The target is the flagellar biosynthesis regulatory protein FlaF.

Target sequence: MYQFSYAEIMEDGVADAKDRERQALTRSIELLTLARQEEGYTRQAIEALFYTRRVWIRLIEDLKQPENQLDAELRANLISIAIWILKECDRIRKRQSTNFQGIIDVTTIIRDGLK

Starting nanobody, numbered sequentially along the chain: EVQLLESGGGLVQAGDSLRLSCAASGRTSSTYNMGWFRQAPGKEREFVAAINLVSGKTYYADSVKGRFTISRDNAKNTVYLQMNSLKPEDTAIYYCAAGDANVNNEEIIKHFFDYWGQGTQVTVSS

Predicted starting complex, target first:
């Protein structure tokens, strides 16, 4: 019978949280990819942008937790990237940008760095 | 808000060199990236070069590596693009750009530009 120690349970919980974050980032990429293929300001674009904003806001909240174990410089860089994502989503919503590909590219790199 | 002022464009012959300058003014305290993009007639705007103002790391499009050099004046928020061995294919409007995100990644830095200058024409005749 395999028994989990407290350390193993916490390690599994952290791994599950990172997997959920990667899945959320993947879903954002999927929605943005579909929205990119549409012309104009569509319902798909609105949904993709709202979902993407919620994912990145959640990431900022996690990065700001006092308990966050990531290196301080890495956390600051990720927060500045997240802020750019939120601003770019707003520019697209306001029809001041069509840069879905930029958000997709950045989100992909960040997702792939969460292991 | 950041304002960007380009200078140094012009008409040159193939093989010549040219140096572009871009001065940033306004609220520059949060600006981490500066760079250059170009747009030839009938083409999409394309990335040329970037520098992270904090780390000093530089990034180049493959088409200009070895010929172009981006540099900065730390005291003045000015960046330069030294363009050597110019080709007719380098003919374009060159835009200075700046961005607020602190990015040190070659694959994605091109996406982190929020502010744009009016552009300066570079024409390379054969």

Every structure and outcome here was predicted by a model, and no binding was measured.

## Mutant 1: position 105

For p.Asn105Phe, in the binder's CDR3 loop, the predicted call was no real difference. The asparagine had only grazed the target's Ile109, whereas the ring lay against target Leu74, Asn77 and Ile81. But the pose shifted, and the binder lost hydrogen bonds from Asn102 to target Ser80 and from Asp114 to target Trp84. Gains and losses may have cancelled, and the starting design remained the baseline.

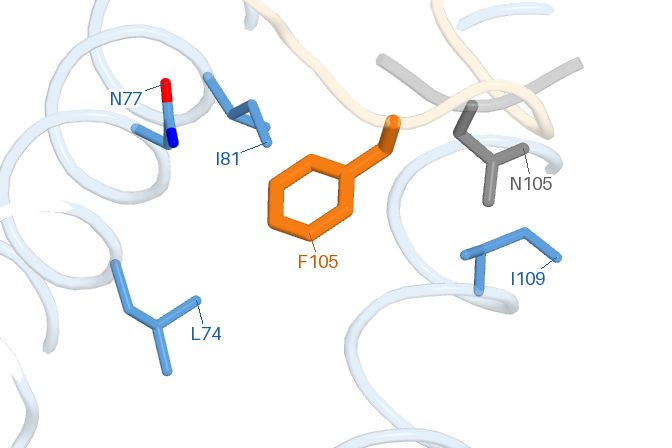
p.Asn105Phe near target Leu74, Asn77, Ile81 and Ile109, with the old side chain gray, the new one orange and target residues blue. Throughout, dashed lines are the polar contacts of just the one model drawn; the text goes by what most predictions agree on, which may be fewer bonds.

## Mutant 2: positions 112 and 113

p.Phe112Arg/p.Phe113Val was likely a setback. The binder's Phe112 had rested on target Ile81, Trp84 and Val106, while its Phe113 had no consistent contact. The model could not place the mutant with confidence. A charge on that greasy patch is a plausible culprit, though this pair alone could not show it.

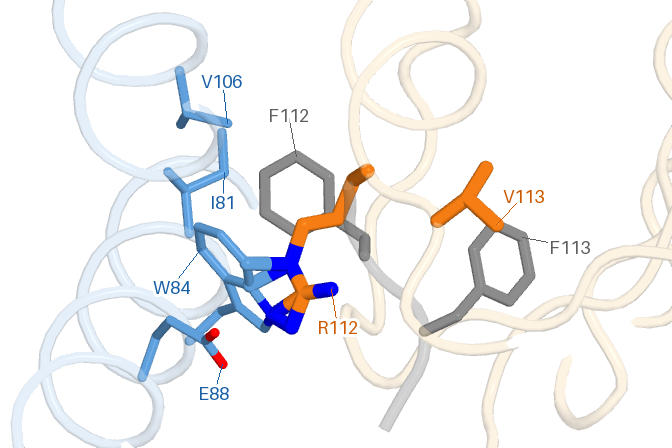
p.Phe112Arg/p.Phe113Val with target Ile81, Trp84, Glu88 and Val106.

## Mutant 3: position 101

The computed consequence of p.Ala101Leu for complex formation was a loss. The alanine had brushed target Ser80 and Trp84, and leucine left no reliable pose. Its branched shape may have fitted poorly there.

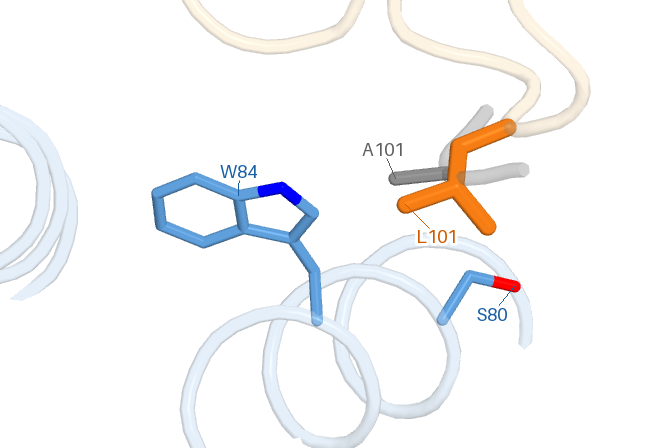
p.Ala101Leu beside target Ser80 and Trp84.

## Mutant 4: positions 108 and 114

Relative to the baseline, p.Ile108Val/p.Asp114Pro was predicted to be detrimental to binding. The binder's Ile108 had sat against target Val106 and Ile109. Its Asp114, though close to the like charge of target Glu88, had hydrogen-bonded to Trp84 and formed a salt bridge with Arg91. Valine trims the hydrophobic surface and proline removes the charge, so either could explain why the pose became uncertain.

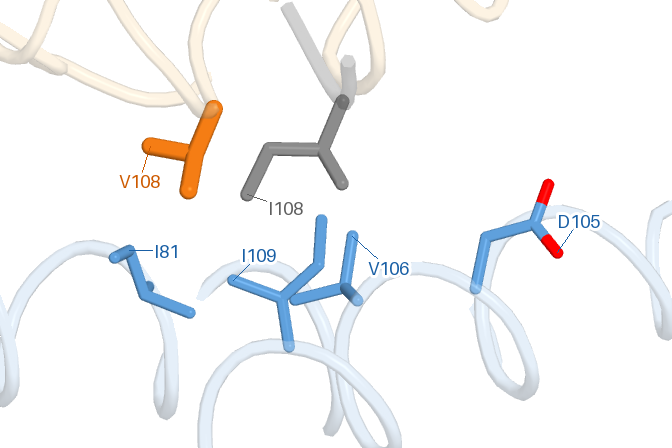
p.Ile108Val with target Ile81, Asp105, Val106 and Ile109.

## Mutant 5: position 113

The p.Phe113Val variant probably bound more strongly, according to the model. Where the ring had made no lasting contact, valine just reached target Trp84 and Arg91. Next door, the binder's Asp114 traded its hydrogen bond to Trp84 for a salt bridge with target Lys87, so the benefit may have been indirect. This became the baseline, and it pointed to Arg112 as the trouble in mutant 2.

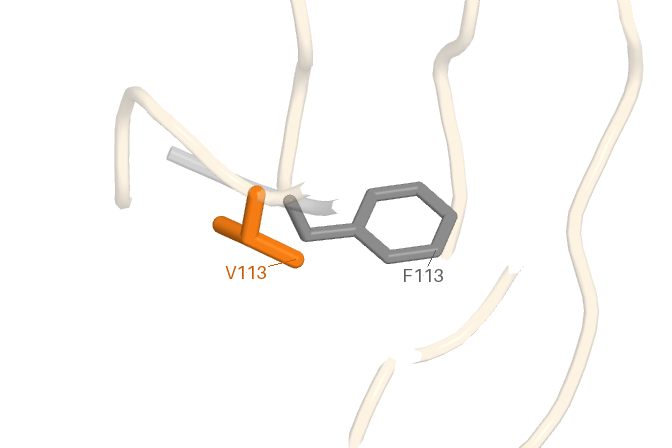
p.Phe113Val, with no target residue close enough to be drawn.

## Mutant 6: position 111

For p.His111Tyr, the predicted call was worse. The histidine had lain against target Gly102, Asp105 and Val106, hydrogen-bonding to the aspartate. Tyrosine can in principle do both jobs, yet no dependable pose emerged. Perhaps this version of the loop could not accommodate the longer side chain.

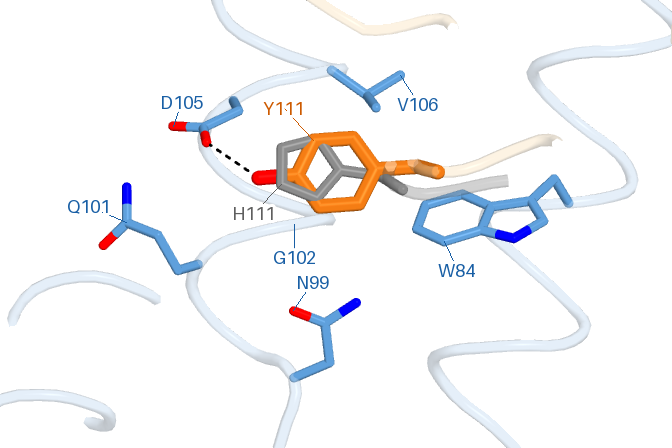
p.His111Tyr among target Trp84, Asn99, Gln101, Gly102, Asp105 and Val106.

## Mutant 7: positions 107 and 112

p.Glu107Tyr/p.Phe112His was likely a major setback. The binder's Glu107 had only skimmed target Ile109, but its Phe112 had covered target Ile81, Trp84 and Val106. The mutant could not be placed reliably. Polar histidine may have suited that patch poorly, although the tyrosine could share the blame.

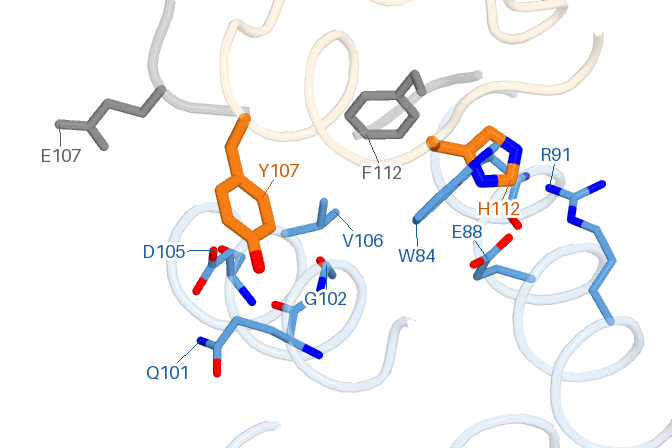
p.Glu107Tyr/p.Phe112His laid onto the baseline pose, with target Trp84, Glu88, Arg91, Asp105 and Val106 among the residues drawn.

## Mutant 8: positions 100 and 108

p.Asp100Asn/p.Ile108Pro brought a large predicted loss in complex formation, with no trustworthy pose. Asparagine removed the charge behind the binder's salt bridge to target Lys87. Proline replaced the isoleucine touching target Val106 and Ile109, and may also have distorted the backbone. The two effects could not be separated.

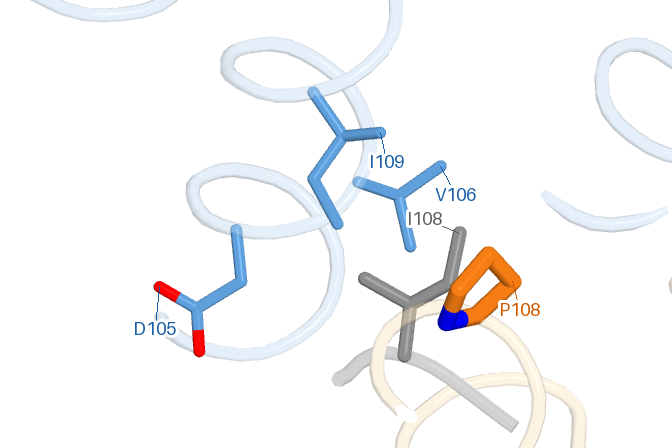
p.Ile108Pro beside target Asp105, Val106 and Ile109.

## Mutant 9: position 112

p.Phe112Ile was predicted to be highly beneficial for binding. Of the ring's target partners, Ile81, Trp84 and Val106, isoleucine kept only Trp84. Elsewhere, though, the binder's Ala101 settled against target Ser80, its Ile108 reached Ile81, and its Val113 backbone hydrogen-bonded to Trp84.

A smaller, still hydrophobic side chain seems to have let the loop seat better. That apparently outweighed losing the hydrogen bonds from binder Asn102 to target Asn77 and from binder His111 to target Asp105. This mutant became the baseline.

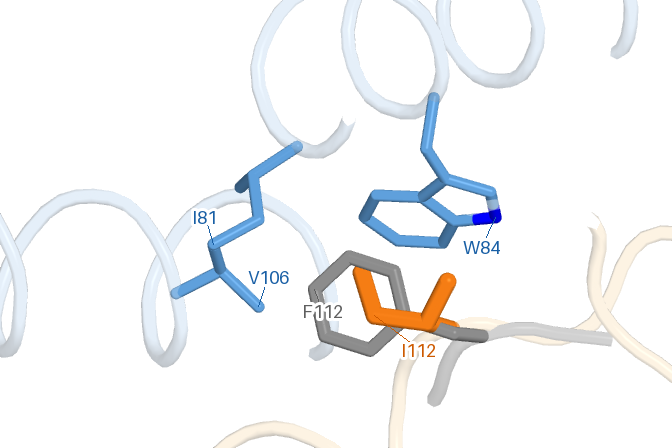
p.Phe112Ile with target Ile81, Trp84 and Val106.

## Mutant 10: position 108

The p.Ile108Phe variant was expected to bind much less strongly. The isoleucine had nestled against target Ile81 and Ile109, and with phenylalanine the model found no convincing arrangement. Both residues are hydrophobic, which suggests a problem of size or shape.

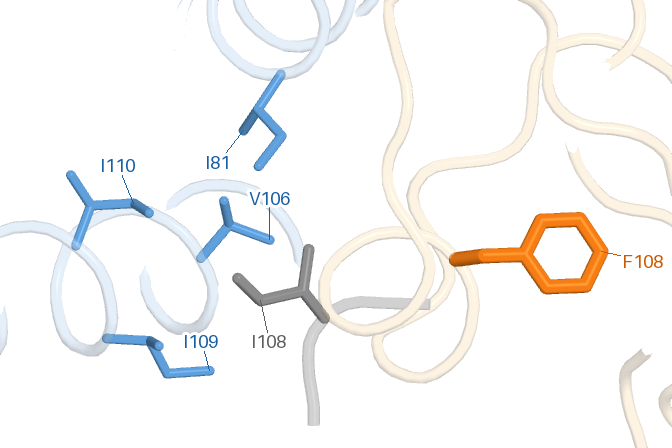
p.Ile108Phe laid onto the baseline pose, near target Ile81, Val106, Ile109 and Ile110.

## Mutant 11: positions 100 and 113

For p.Asp100Glu/p.Val113Phe, the predicted call was about the same. Glutamate kept the salt bridge to target Lys87, and phenylalanine kept the backbone hydrogen bond to target Trp84, which needs no particular side chain. Valine's earlier advantage may have faded in this loop, or the swaps may have offset each other. The baseline kept Asp100 and Val113.

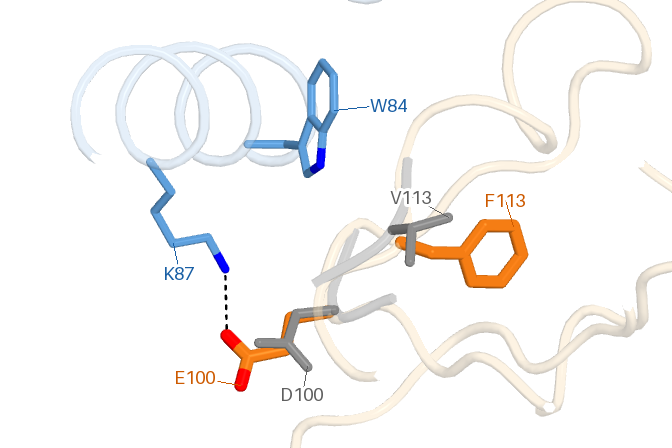
p.Asp100Glu/p.Val113Phe with target Trp84 and Lys87.

## Mutant 12: position 112

p.Ile112Pro was likely a severe setback. The isoleucine had leaned on target Trp84, and the proline mutant had no credible pose. Proline restricts the backbone and lacks an amide hydrogen, so it may have bent the loop just where binder Val113 bonded to that tryptophan.

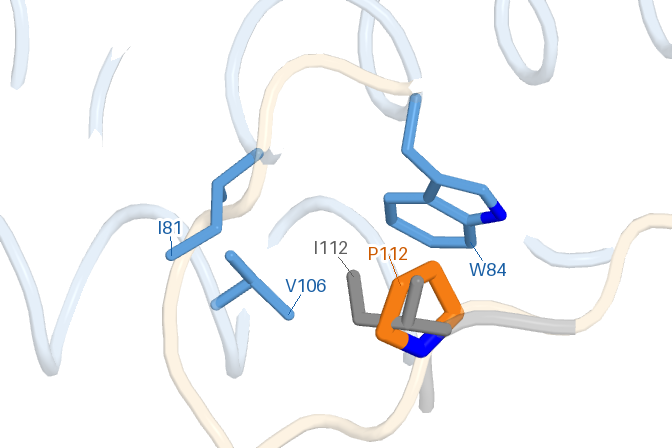
p.Ile112Pro laid onto the baseline pose, with target Ile81, Trp84 and Val106.

## Mutant 13: positions 101 and 111

The computed result of p.Ala101His/p.His111Tyr was a gain in complex formation. The binder's Ala101 had touched target Ser80, whereas histidine lay against Ile83 and Trp84, perhaps helped by a flat ring that leucine lacked. Tyr111 kept its predecessor's contacts with target Asp105 and Val106 but not Gly102.

The same tyrosine had hurt in mutant 6, so its effect may depend on the residues at binder positions 101 and 112. Neither swap could be credited alone, and both entered the baseline.

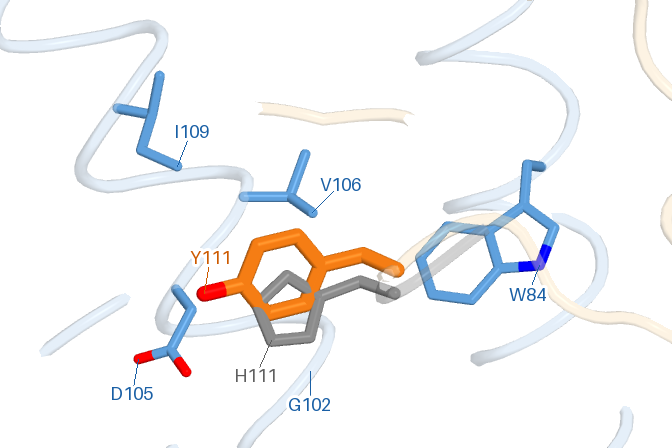
p.His111Tyr with target Trp84, Gly102, Asp105, Val106 and Ile109.

## Mutant 14: positions 108 and 115

p.Ile108Tyr/p.Tyr115Pro was predicted to be highly detrimental to binding. The binder's Ile108 had fitted against target Ile81, Val106 and Ile109, while its Tyr115 had only faint contact with target Lys87. No firm pose survived. A bulky ring at 108 recalled mutant 10, but the proline may also have disturbed the end of the loop.

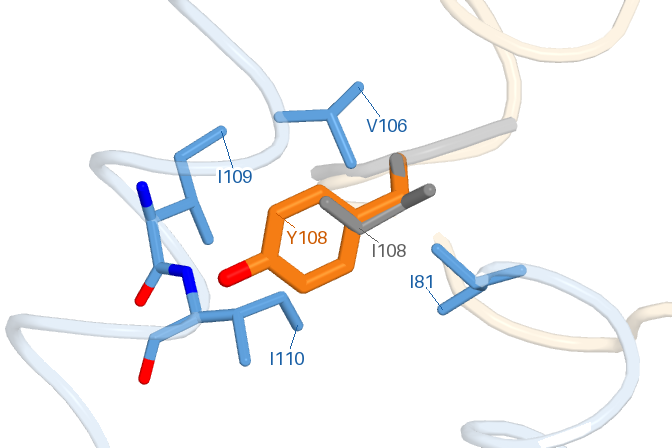
p.Ile108Tyr laid onto the baseline pose, near target Ile81, Val106, Ile109 and Ile110.

## Mutant 15: position 108

On this later baseline, the p.Ile108Phe variant probably bound less strongly, by the model's estimate. This time it held a pose, keeping isoleucine's contacts with target Ile81, Val106 and Ile109 and adding Ile110. However, the binder's Val103 lost touch with Ile81. The ring may have won its extra reach at the expense of the rest of the loop.

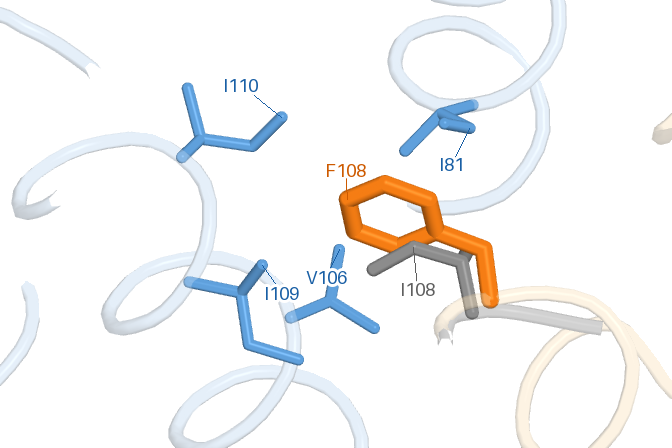
p.Ile108Phe against target Ile81, Val106, Ile109 and Ile110.

## Mutant 16: position 105

For p.Asn105Ile, the predicted call was better. The asparagine had made no persistent contact, but isoleucine rested against target Asn77, and the binder's Asn104 gained a backbone hydrogen bond to the same residue. Unlike phenylalanine in mutant 1, it seemed to add contact without costing any, though on a different baseline. The swap was kept.

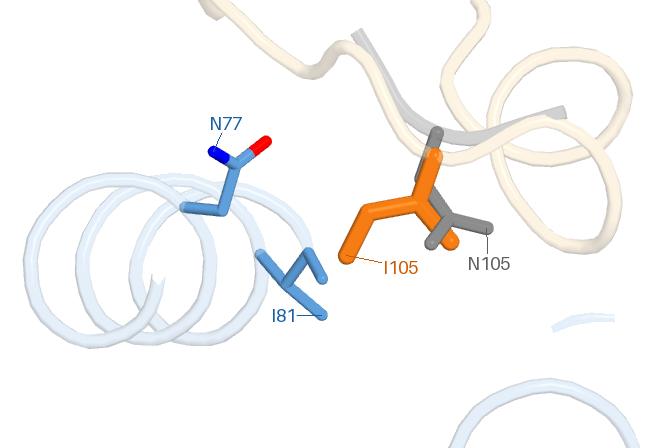
p.Asn105Ile with target Asn77 and Ile81.

## What FlaF wants from a binder

The best design carried p.Ala101His/p.Asn105Ile/p.His111Tyr/p.Phe112Ile/p.Phe113Val. It was predicted to be far better than the start, with a confidently modelled interface.

Final sequence: EVQLLESGGGLVQAGDSLRLSCAASGRTSSTYNMGWFRQAPGKEREFVAAINLVSGKTYYADSVKGRFTISRDNAKNTVYLQMNSLKPEDTAIYYCAAGDHNVNIEEIIKYIVDYWGQGTQVTVSS

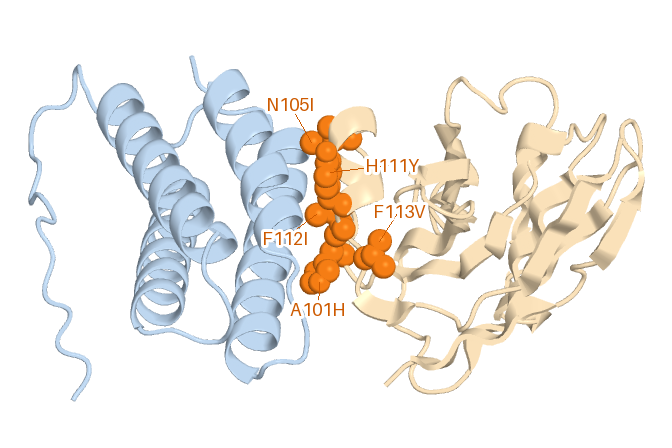
The final complex, with the target pale blue, the binder pale orange and side chains that differ from the start as orange spheres.

The predictions favored a CDR3 that covered FlaF's hydrophobic helical surface with medium-sized aliphatic side chains. Binder Ile108 met target Ile81, Val106, Ile109 and Ile110, with binder Val103 also on Ile81. Target Trp84 was a hub for binder Ile112, the Val113 backbone and His101, which also reached target Ile83 and Lys87.

Around that core, the models favored binder Ile105 and the Asn104 backbone at target Asn77. A hydrogen-bonding ring at binder 111 suited target Asp105, though tyrosine succeeded only alongside His101 and Ile112. Acids at binder 100 and 114 complemented target Lys87 and Arg91, but were never removed on their own.

The predictions argued against aromatic rings at binder 108, leucine at 101, and charged or polar residues at 112. Every mutant containing a new proline also fared worse. Above all, they favored fit over bulk: the standout gain came from a smaller side chain at 112 that itself touched less of the target.